The target was the regulator of ribonuclease activity B domain-containing protein from Cellvibrio.

Target sequence: MEFPNDDDGGLLQMLHEHGIDLTAPMDLEFGVHCPDEATALQIETALQAAGYKAHALYDEGDLEEGEVMTAENEESWPFWAVVVFINMVPEYHEIQRIQAHLNELAGPLGGKSDGWGAVIE

Starting minibinder sequence: MRVFFEVRDGLVQVIPLPGATDAEFERVVRYAYRIFAPDDSRRVRRGSRRDSEFQARIYARRRR

All structures, and each mutation's effect on binding, were computed rather than measured.

The first candidate carried F36N, at a first-helix phenylalanine that rested against target Asp7 and Gly10. With this mutation, the complex was predicted to be weaker, and the starting design remained the parent sequence. Asn36 could not be placed reliably, but a small polar group probably covered this helical surface less well.

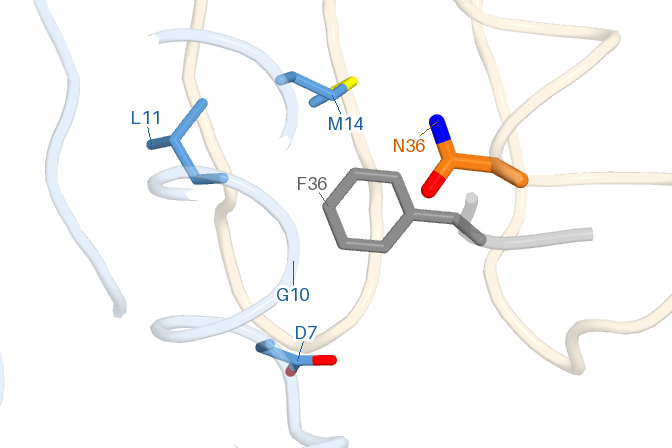
F36N is shown with the old side chain in gray, the new one in orange, and target Asp7, Gly10, Leu11 and Met14 in blue. Here and below, any dashes link polar atoms that lie close in one sampled model; the description keeps to bonds found in a majority of the models.

F5I altered the binder's first strand, where Phe5 contacted target Leu11, Met14 and Ile120 and paired with the backbone of Ala118. The predicted effect was a far tighter hold, and this candidate became the parent sequence. Ile5 kept those contacts, while binder Phe36 gained packing against target Leu11 and Met14, and binder Tyr31 against target Glu17. The smaller, strand-favoring isoleucine may have let the first helix settle more closely.

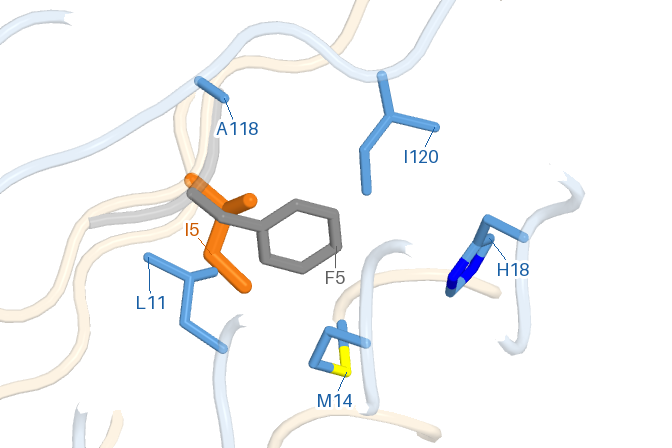
F5I is shown with target Leu11, Met14, His18, Ala118 and Ile120.

R63K replaced a second-helix arginine that had no lasting contact with the target. Affinity was expected to hold steady, and the mutation was not kept. Lys63 was likewise unengaged, consistent with a charge-preserving exchange outside the interface.

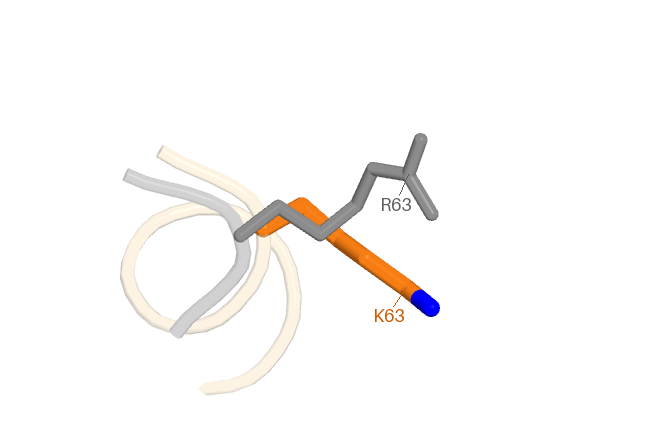
R63K is shown with no target residue near enough to draw.

F54E put an acid in the second helix, where Phe54 lay against target Leu57 and Asp59. In the model it probably made no difference to binding, and Phe54 stayed. Glu54 made no persistent contact, and binder Gln55 lost its hydrogen bond to target Glu29. However, binder Asp51 no longer sat near target Asp59 and Asp62, so reduced repulsion may have offset the losses.

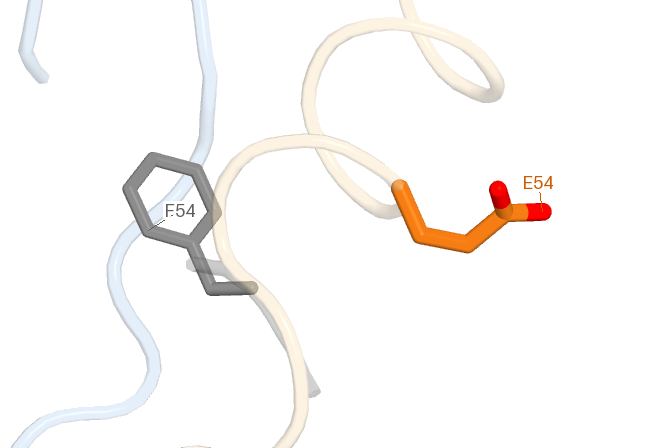
F54E is shown with the old binder overlaid on the new pose and no target residue close enough to draw.

F36K replaced the binder ring that now covered target Asp7, Gly10, Leu11 and Met14. Predicted binding strength seemed lower than for the parent sequence, which was retained. Lys36 only grazed target Asn5, and binder Arg43 switched its salt bridge from target Asp7 to Glu75. As with asparagine, lost hydrophobic packing was the likely cost.

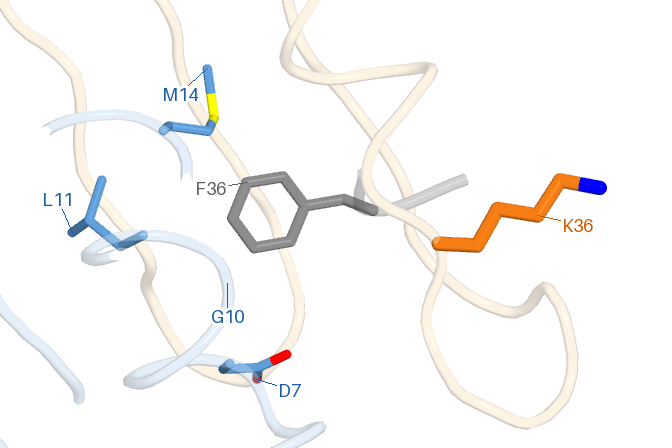
F36K is shown with target Asp7, Gly10, Leu11 and Met14.

D9N neutralized a binder loop aspartate that shared a backbone hydrogen bond with target Asp114 and lay near its negative charge. Judged against the parent sequence, the modelled hold was neither firmer nor looser, and Asp9 stayed. Asn9 preserved the backbone bond, which apparently mattered more than the charge.

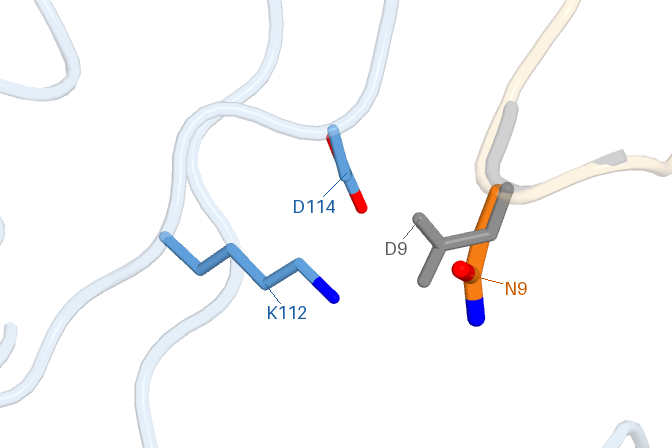
D9N is shown with target Lys112 and Asp114.

R45Y changed a third-strand arginine that formed a salt bridge with target Asp62. The resulting complex was predicted to be about as tight, and the mutation was dropped. Tyr45 packed against the same aspartate, perhaps compensating for the lost bridge.

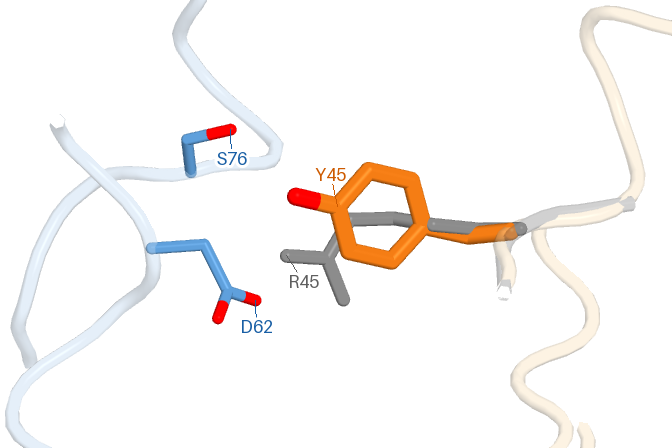
R45Y is shown with target Asp62 and Ser76.

V28L enlarged a first-helix valine that only brushed target Met14, His18 and Ile120. The computed hold was neither tighter nor looser, so Val28 remained. Leu28 made fuller contact with target His18 and Ile120, suggesting room for a slightly larger side chain but little reward.

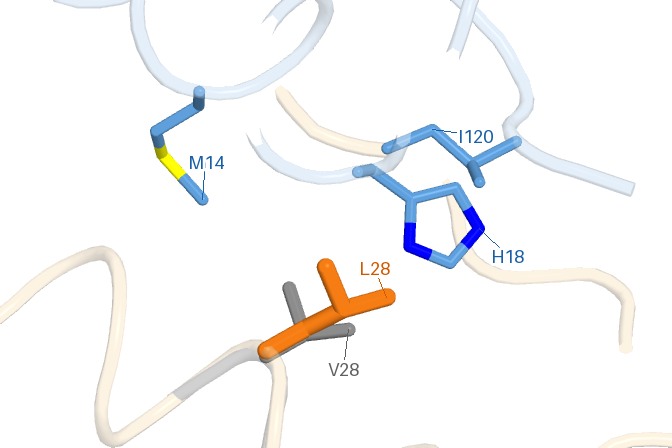
V28L is shown with target Met14, His18 and Ile120.

D51A removed a second-helix carboxylate that lay near target Asp59 and Asp62. Affinity was predicted to rise, and the mutation joined F5I in the parent sequence. Ala51 made only glancing contact with target Gly61 and Asp62, while binder Arg57 gained a salt bridge to target Glu60 and binder Ser48 a backbone hydrogen bond to target Asp62. Relief of repulsion beside this acidic loop was the likely cause.

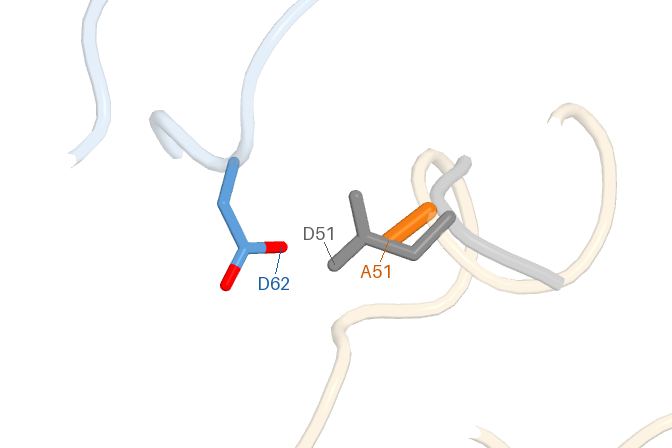
D51A is shown with target Asp62.

R2F replaced an arginine near the binder's amino terminus that lightly touched target Val119, Ile120 and Glu121. According to the prediction, it probably impaired binding, and it was discarded. Phe2 lay against target Glu121, and binder Asp9 lost its backbone bond to target Asp114, although other contacts formed. A positive charge may have suited the target's acidic end better than a ring.

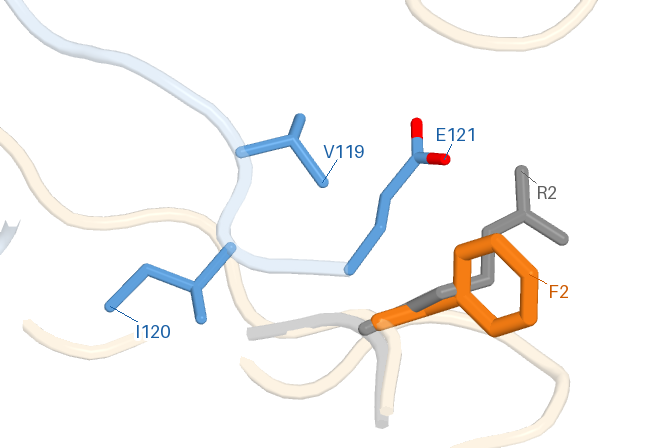
R2F is shown with target Val119, Ile120 and Glu121.

D9N was then applied to the updated parent sequence, where Asp9 had a salt bridge to target Lys112 alongside its backbone bond to target Asp114. Computed binding strength seemed level, and the mutation was not adopted. Asn9 kept only the backbone bond, suggesting that the bridge was dispensable.

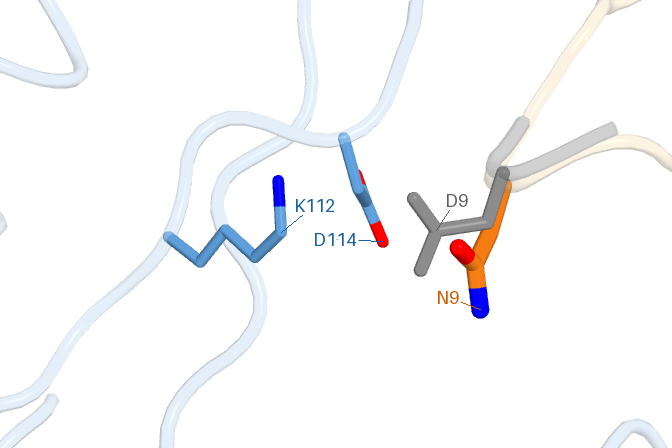
D9N is shown beside target Lys112 and Asp114.

L11N replaced a second-strand leucine that leaned on target Glu75. Relative to the parent sequence, the predicted hold was essentially unchanged, and Leu11 stayed. Asn11 scarcely reached the glutamate, so that packing probably contributed little.

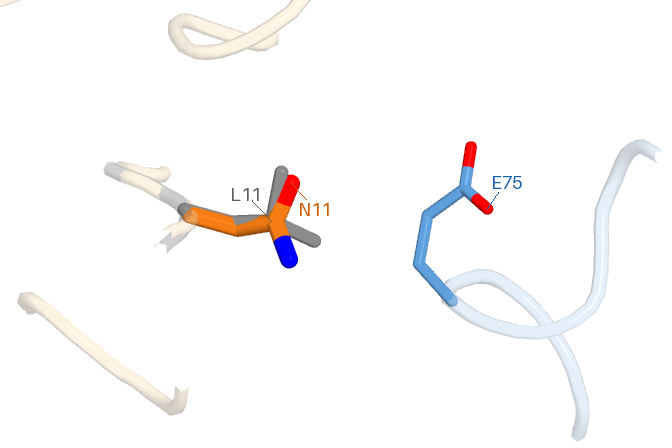
L11N is shown with target Glu75.

V28Y introduced an aromatic ring where binder Val28 now rested on target His18. The modelled complex was far weaker, and the mutation was rejected. Tyr28 hydrogen-bonded to target His18 and packed against it and Ile120, but binder Tyr31 lost its contact with that histidine. Binder Arg45 and Gln55 also lost their salt bridge and hydrogen bond to target Glu75 and Glu29, respectively. Since leucine was tolerated, the larger, more rigid tyrosine may have disturbed the binder's seating.

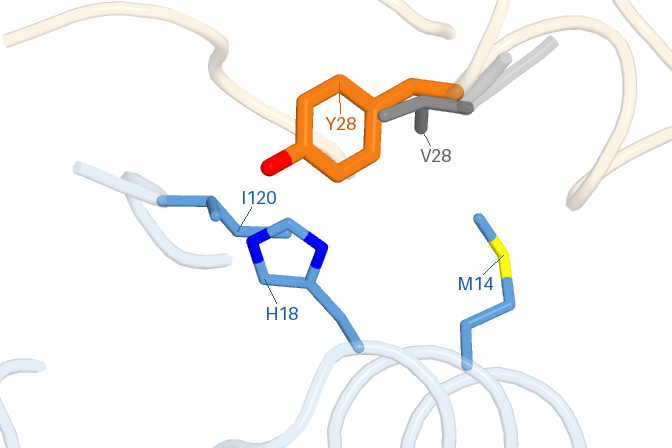
V28Y is shown with target Met14, His18 and Ile120.

F54R placed a positive charge where binder Phe54 lay across target Leu57, Tyr58 and Asp59. The predicted effect was a tighter hold, and the mutation entered the parent sequence. Arg54 packed against target Asp59 and formed salt bridges with it and Glu60. Because glutamate here had brought no gain, charge complementarity was a likelier explanation than removal of the ring.

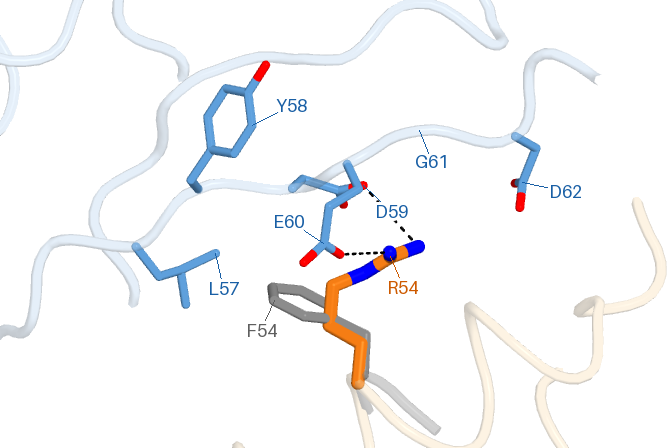
F54R is shown with target Leu57, Tyr58, Asp59, Glu60, Gly61 and Asp62.

Y59L replaced a second-helix tyrosine that contacted target Val119 and hydrogen-bonded to Glu121. Affinity was expected to stay about the same, and Tyr59 was retained. Leu59 still met the valine, suggesting that nonpolar contact sufficed without the hydrogen bond.

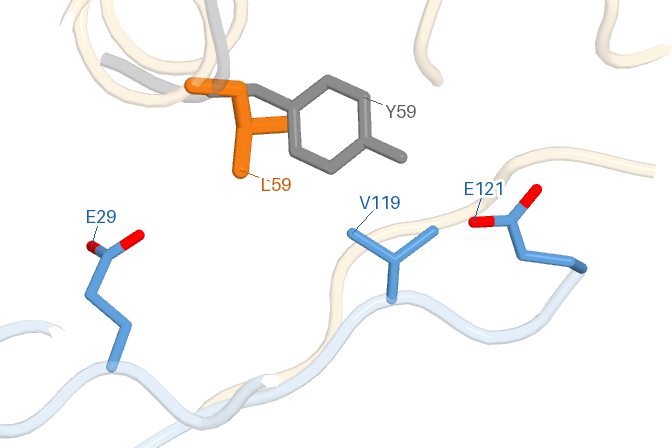
Y59L is shown with target Glu29, Val119 and Glu121.

R27Y changed a first-helix arginine that just reached target His18. It probably left modelled binding unchanged and was not carried forward. Tyr27 packed against the histidine, but as with Leu28, added contact there appeared to offer little.

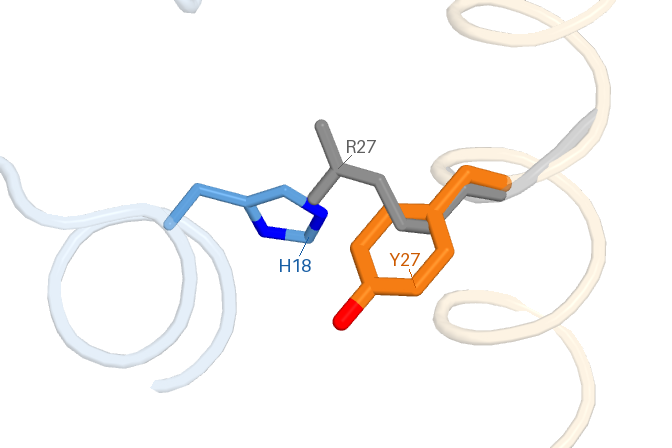
R27Y is shown with target His18.

The best design combined F5I, D51A and F54R. It ranked far above the start in predicted binding, and its interface was modelled with confidence.

Final sequence: MRVFIEVRDGLVQVIPLPGATDAEFERVVRYAYRIFAPDDSRRVRRGSRRASERQARIYARRRR

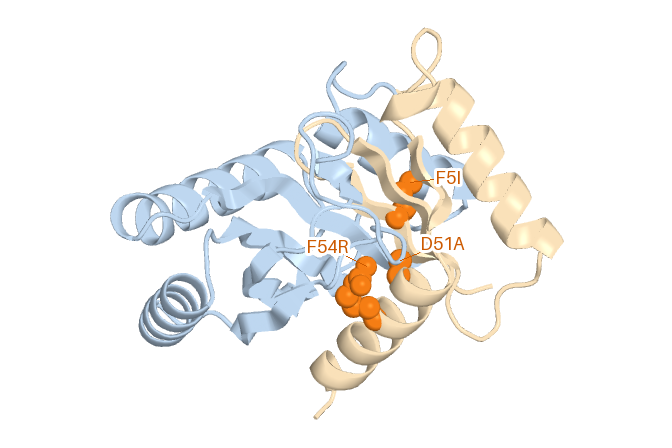
The whole final complex is shown with the target in pale blue, the binder in pale orange, and the side chains changed by F5I, D51A and F54R as orange spheres.

Overall, the predictions favored a binder strand whose residues 3, 5 and 7 paired with the backbone of target Ile120, Ala118 and Trp116, with isoleucine preferred to phenylalanine at position 5. Beside it, they favored phenylalanine at binder position 36, covering target Leu11 and Met14, and a modest aliphatic residue, valine or leucine, at position 28. Facing the target's acidic stretch from Asp59 to Asp62, they preferred a small neutral residue at binder position 51 and arginine at 54. Binder positions 9, 11, 27, 45, 59 and 63 tolerated the substitutions tried. The choices the predictions advised against were asparagine or lysine at 36, tyrosine at 28, aspartate at 51 and phenylalanine in place of binder Arg2.